# A minibinder interface with a bacterial bifunctional nuclease family protein

The target was a bifunctional nuclease family protein from Bacteria.

Target sequence: MIRVKVSGVAIDPVTKGFVVILKDEAGKRWLPIWIGPYEAKMISLALEKIKPIRPLPHDLIKNILDSIGVIITRIVICNIKQNTYFASIRLKSDHVEKEIDARPSDAIALALRINAPIYVTEDVLNKASTDKIVLEDEKEIKLAKLREKMQKAVEAENYEEAAKLRDQIRSLEKKK

Starting binder sequence: SWKKYLPGLGLEEAFSIFLWIFEFFFRRYLKAKKSGKLTKELREMYEMYLRIFDKFEELRRNQ

All structures and effects described here came from a structural model and remain plausible predictions, untested by experiment.

## The binder's two helices

The first variant, W20M in the binder's first helix, left predicted affinity about the same. The tryptophan had lain against target residues V19, P32, W34, T130 and I133. Methionine kept P32 and T130, gave up the others and reached the target's W30, while binder F24 also met P32. A flexible hydrophobic chain, helped by a neighbor, apparently covered this surface well enough. The starting design remained the current lead.

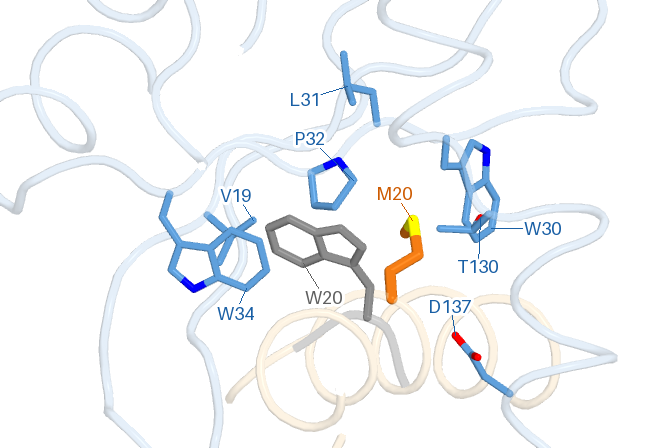
The W20M swap, with the old side chain in gray, the new one in orange, and target residues including V19, W30, P32, W34 and T130 in blue. These views use one predicted model apiece and draw its polar contacts as dashes; only those that persist from model to model count as bonds in the text.

F22V, in the same helix, brought a large predicted loss. The phenylalanine had rested on I141 in a helix of the target, and with valine the model could not place the binder reliably. Valine is short and branches close to the backbone, so it may have failed to reach I141 while also suiting the binder's helix less well.

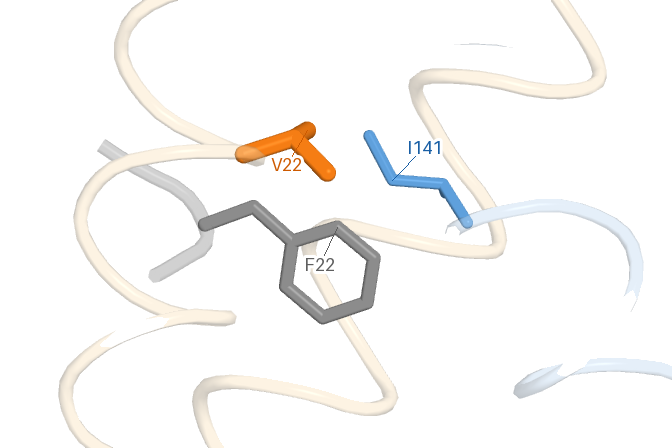
The F22V swap beside target I141.

When L19F in the first helix was paired with L50R in the second, predicted affinity fell sharply. Binder L19 had fitted among target V134, D137, E138 and I141, whereas L50 had only grazed I141. No dependable structure emerged for the variant. A rigid ring could have crowded the target helix, or arginine could have been repelled by its lysines, but the two effects could not be separated.

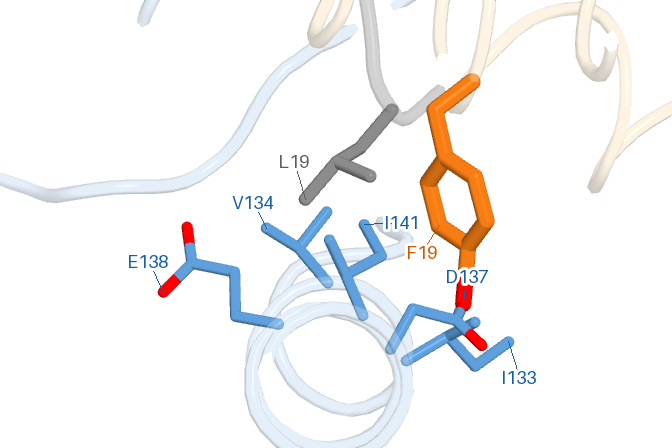
The L19F swap among target I133, V134, D137, E138 and I141.

M48W, in the second helix, also produced a large predicted loss. Methionine had leaned against V14 in a target loop, and the tryptophan variant had no well-defined binding mode. One reading is that the bulky indole could not fit where a slender, flexible chain had been.

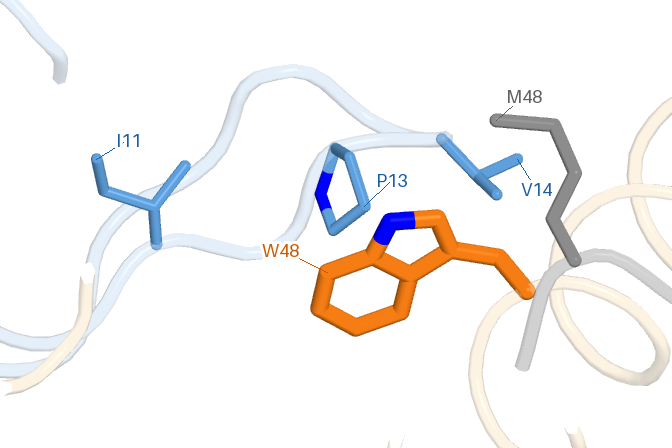
The M48W swap near target I11, P13 and V14.

## The binder's loop and the charged edge

With Y5L, in the binder's N-terminal loop, predicted affinity fell. Y5 had formed a backbone-to-backbone hydrogen bond with target I11 and lain against I11, P13 and K16. Leucine can in principle make the same backbone bond, but the variant's placement was too uncertain to tell. A branched, wholly nonpolar side chain may have been a poor neighbor for the target's K16.

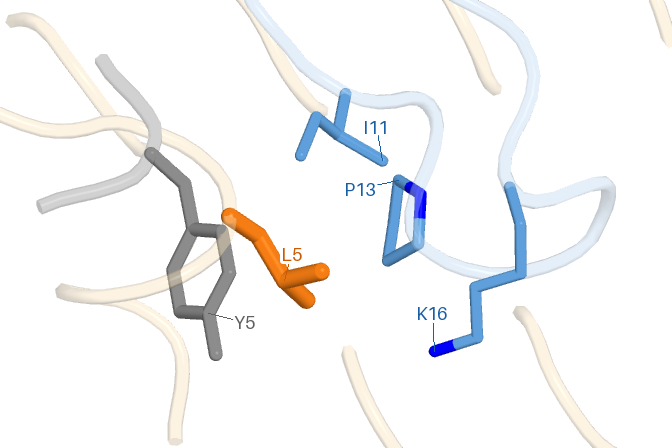
The Y5L swap with target I11, P13 and K16.

Combining Y5L with S16A in the first helix likewise gave a predicted loss. Binder S16 had made only glancing contact with target V134, and again the model settled on no reliable arrangement. Alanine generally favors a helix more than serine does, but any such benefit did not make up for leucine at position 5.

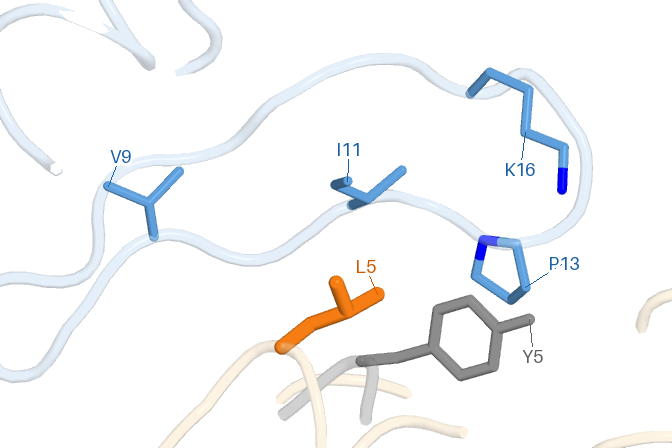
The Y5L swap of the paired variant, with target V9, I11, P13 and K16.

D54E, in the second helix, lowered predicted affinity steeply. The aspartate had formed a salt bridge with target K145. Glutamate keeps the charge but carries it one methylene farther out, which might have upset the pairing. With no trustworthy structure for the variant, the size of the loss went unexplained.

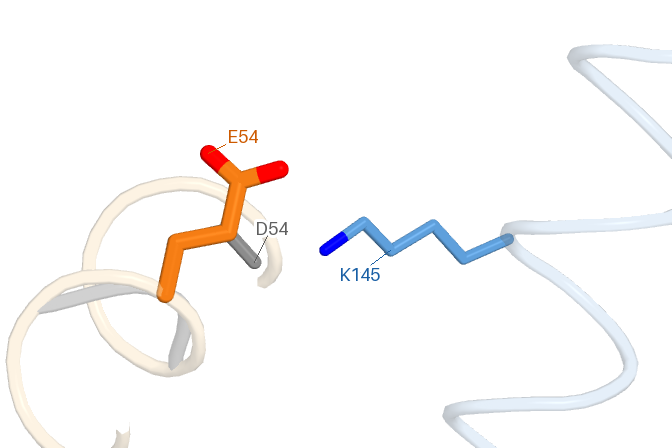
The D54E swap beside target K145, with the variant laid onto the earlier design's pose.

L9F, in the binder's loop, gave a large predicted gain. Leucine had scarcely reached target S7 and I21, whereas phenylalanine settled against S7, G8 and I21, and binder W20 added a contact with target W30. Glycine has no side chain, so G8 probably left a shallow opening on the strand surface that a flat ring could cover better than leucine. This variant became the current lead.

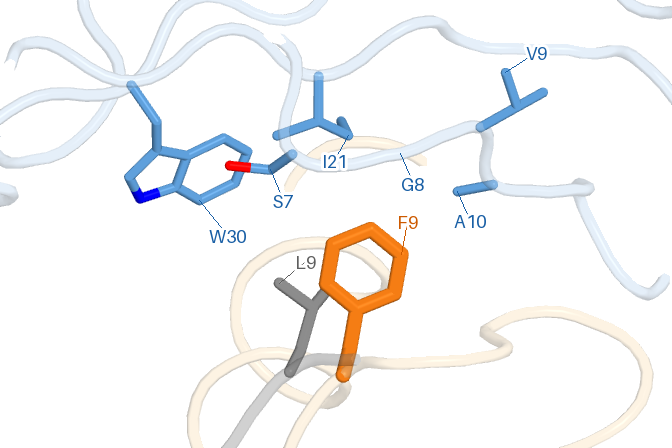
The L9F swap with target S7, G8, V9, A10, I21 and W30.

Predicted affinity rose again with L6F, nearby in the loop. Both leucine and phenylalanine lay against target A10, so no new partner accounted for the gain. The broader ring may have covered the small alanine more fully or steadied the loop. The swap was kept, and the current lead now carried L6F and L9F.

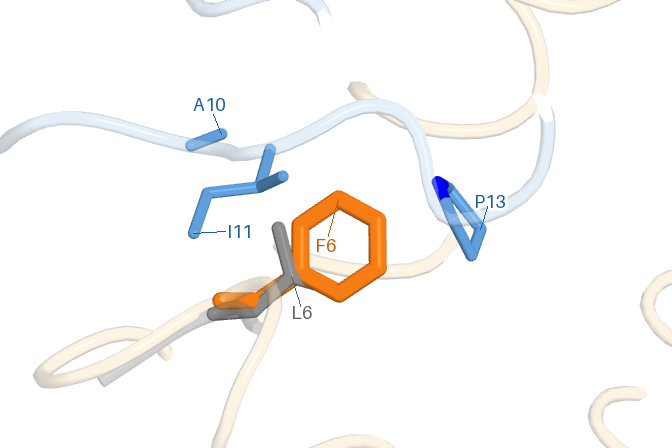
The L6F swap beside target A10, I11 and P13.

## The center and rim of the interface

F22N caused a large predicted loss. Asparagine gave up the ring's contact with target I141 and instead formed a hydrogen bond to target D12. Elsewhere, binder Y49 met I141 and binder R27 paired with target D137, but binder W20 lost touch with target V19 and W34. Taken with F22V, the result suggested that position 22 needed a large hydrophobic side chain, for which new polar contacts were no substitute.

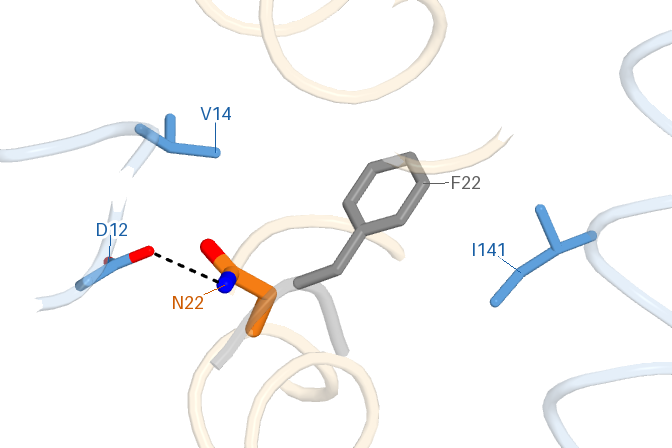
The F22N swap with target D12, V14 and I141.

Y5E made no appreciable difference to predicted affinity and was not retained. Glutamate preserved the backbone hydrogen bond to target I11 and the contacts with I11 and P13, and it formed a salt bridge with target K16. Farther away, binder E57 lost its bridge to target K142. Although Y5L had been tested on an earlier lead, the contrast suggested that the ring was dispensable if its replacement offered K16 a favorable partner.

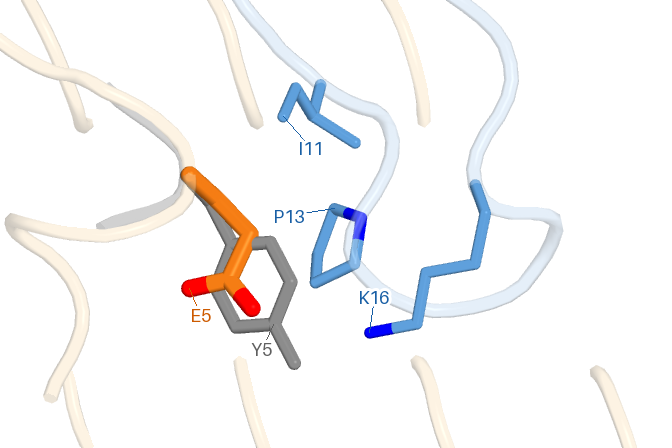
The Y5E swap with target I11, P13 and K16.

E13V, in the first helix, was also neutral in the prediction. Glutamate had formed a salt bridge with target K23 in the current lead, while valine merely brushed target W30. The bridge seemed to contribute little, as is common when water competes for both charges. The current lead kept E13.

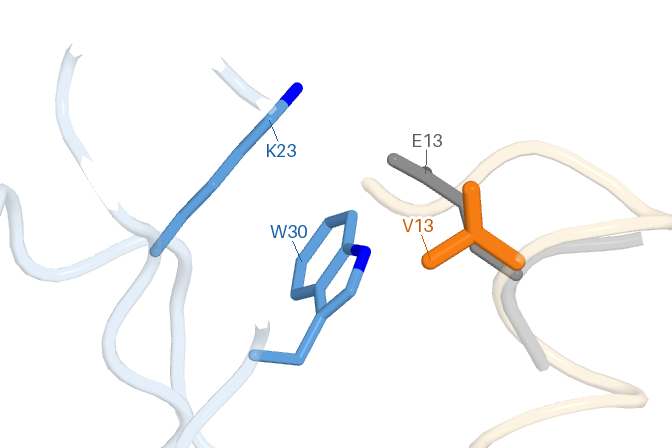
The E13V swap near target K23 and W30.

Predicted affinity held steady with F15M, and the current lead stood. The phenylalanine had rested against target E138, which methionine hardly reached. An acidic side chain offers a ring only a small nonpolar surface, so there was probably little to lose at this first-helix position.

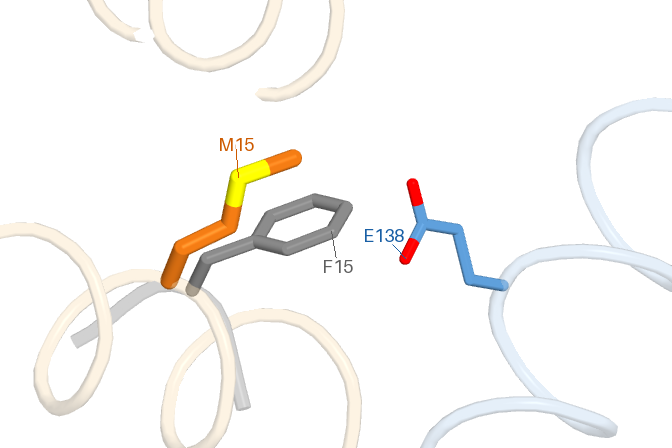
The F15M swap beside target E138.

Together, L19V and F24R in the first helix yielded neither a predicted gain nor a loss. Binder L19 had touched target E138, and valine touched both D137 and E138. Binder F24 had only skimmed target W34 in the current lead, and arginine found no lasting partner. Both positions appeared tolerant, although opposing effects could have canceled. Neither swap was carried forward.

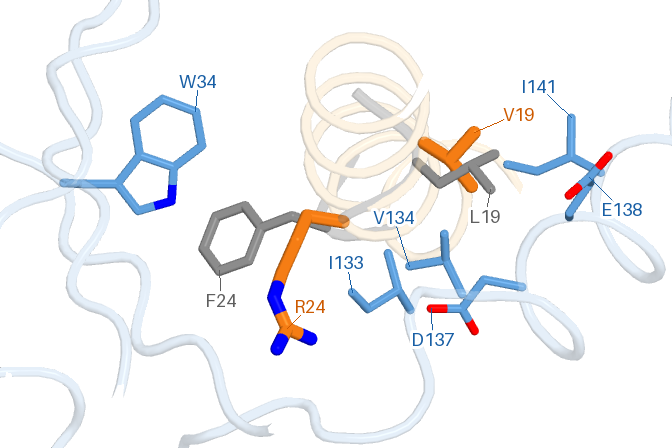
The L19V and F24R swaps with target residues including W34, D137, E138 and I141.

The variant carrying S16A and L50S matched the current lead in predicted affinity and did not replace it. Alanine sat against target I133, which serine had only just reached. At binder position 50, serine exchanged leucine's nonpolar contact with target K145 for hydrogen bonding, partly through the backbone, while binder E57 lost its salt bridge to that lysine. The contacts made and broken may have roughly balanced.

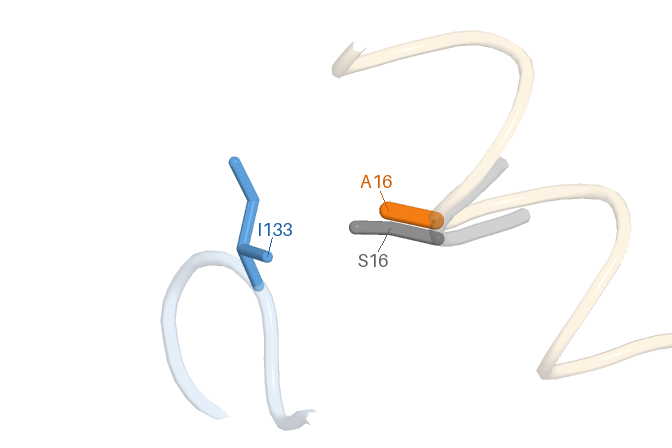
The S16A swap beside target I133.

## The target's strand surface and helix face

F9M with W20M resulted in a predicted loss. Methionine at binder position 9 left target S7, G8 and I21 and only grazed V9 and A10. At position 20, contacts with target V19, P32 and W34 gave way to contact with W30. Because W20M alone had been neutral and L9F strongly favorable, removal of the F9 ring was the likelier cause, though W20M had not been tested alone on this lead.

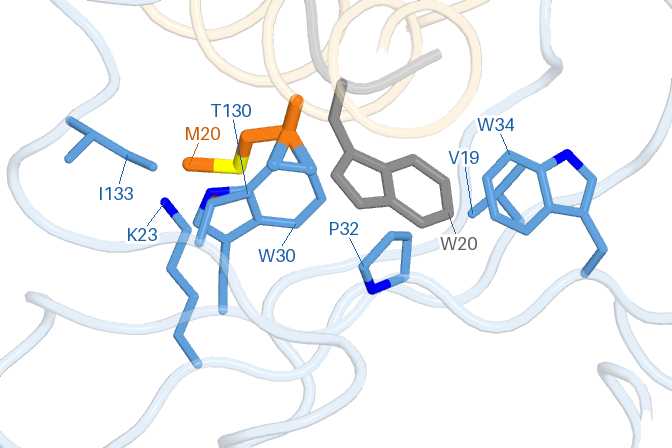
The W20M swap of the paired variant, with target residues including V19, K23, W30, P32 and W34.

Predicted affinity also fell when W20T was combined with L50E. Threonine kept target P32 but no longer reached V19 or W34. Glutamate at binder position 50 stayed against target K145 and added a salt bridge with target K152. A small, branched, polar residue may have left too much of the hydrophobic strand surface bare, where the longer methionine had once sufficed, but the pair did not isolate either swap.

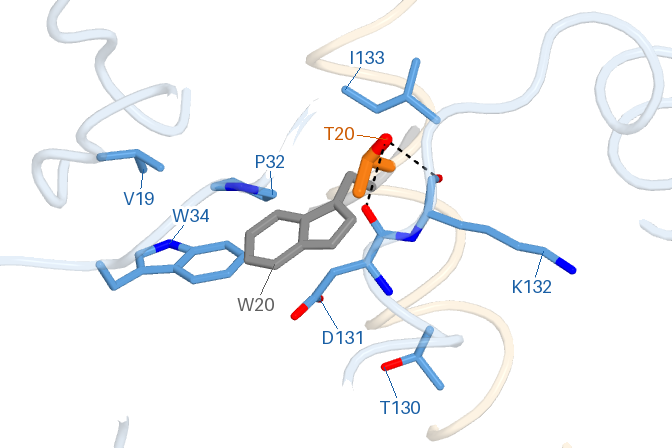
The W20T swap with target residues including V19, P32, W34, T130 and I133.

Pairing F26L in the first helix with L50S brought a predicted gain. Binder F26 had spanned target E140, I141 and A144, whereas leucine touched only I141. Serine again formed hydrogen bonds with target K145, and binder E57 again lost its bridge there. In addition, binder L19 reached I141 and binder Y46 reached K145.

The smaller residue at position 26 may have let the binder sit more snugly along the target helix. L50S had given no gain alongside S16A, which hinted at a role for F26L, but the two swaps might have depended on each other. Both passed into the current lead.

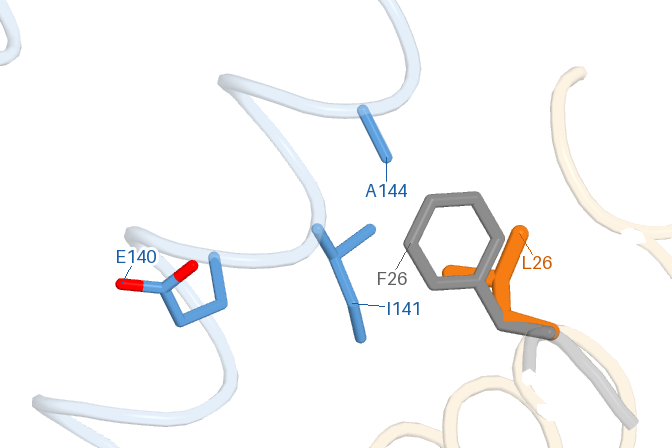
The F26L swap with target E140, I141 and A144.

On this background, L19V alone left predicted affinity essentially unchanged. Leucine had contacted target E138 and I141, while valine contacted D137 and I141, and binder Y46 slipped away from target K145. Either aliphatic side chain seemed adequate against this stretch of helix, and the current lead kept its leucine.

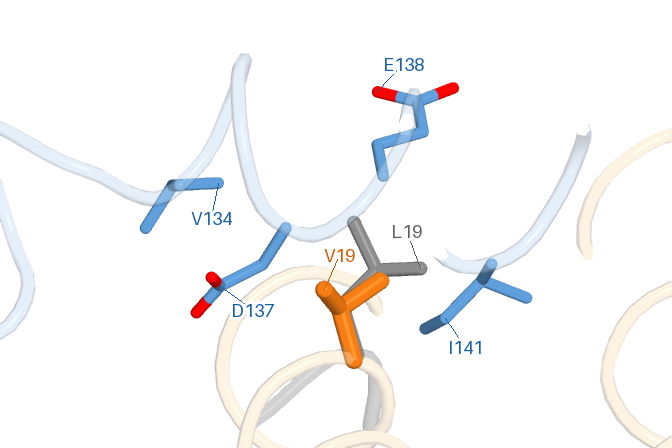
The L19V swap among target V134, D137, E138 and I141.

## The whole interface

The best design overall differed from the start by L6F, L9F, F26L and L50S, which together amounted to a large predicted gain, and its interface was modeled with confidence.

Final binder sequence: SWKKYFPGFGLEEAFSIFLWIFEFFLRRYLKAKKSGKLTKELREMYEMYSRIFDKFEELRRNQ

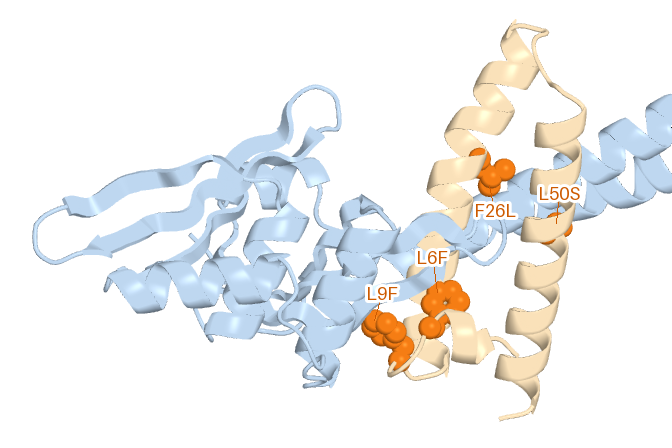
The whole final complex, with the target in pale blue, the binder in pale orange and the side chains that differ from the start as orange spheres.

On the target's strands, the predictions favored aromatic rings over small residues: phenylalanine at binder position 9 against target S7, G8 and I21, and at position 6 against A10. Binder position 20 was best served by a sizable hydrophobic residue near target P32, with tryptophan and methionine comparable in the starting design. Position 5, whose backbone bonded to target I11, accepted tyrosine or glutamate, while leucine was disfavored.

Along the target's helix, the predictions favored keeping binder F22 against I141 and binder D54 against K145, with leucine at position 26 and serine at position 50 as a pair. Beside the target's V14, binder M48 was much preferred to tryptophan. Binder positions 13 and 15 tolerated the swaps tried, and position 19 took leucine or valine. The clearest things to avoid were a small or polar residue at 22, added bulk at 48, a longer acid at 54, and the combination of L19F with L50R. New salt bridges did not reliably raise predicted affinity, and the largest predicted gain came from fitting a flat hydrophobic side chain onto the target's strand surface.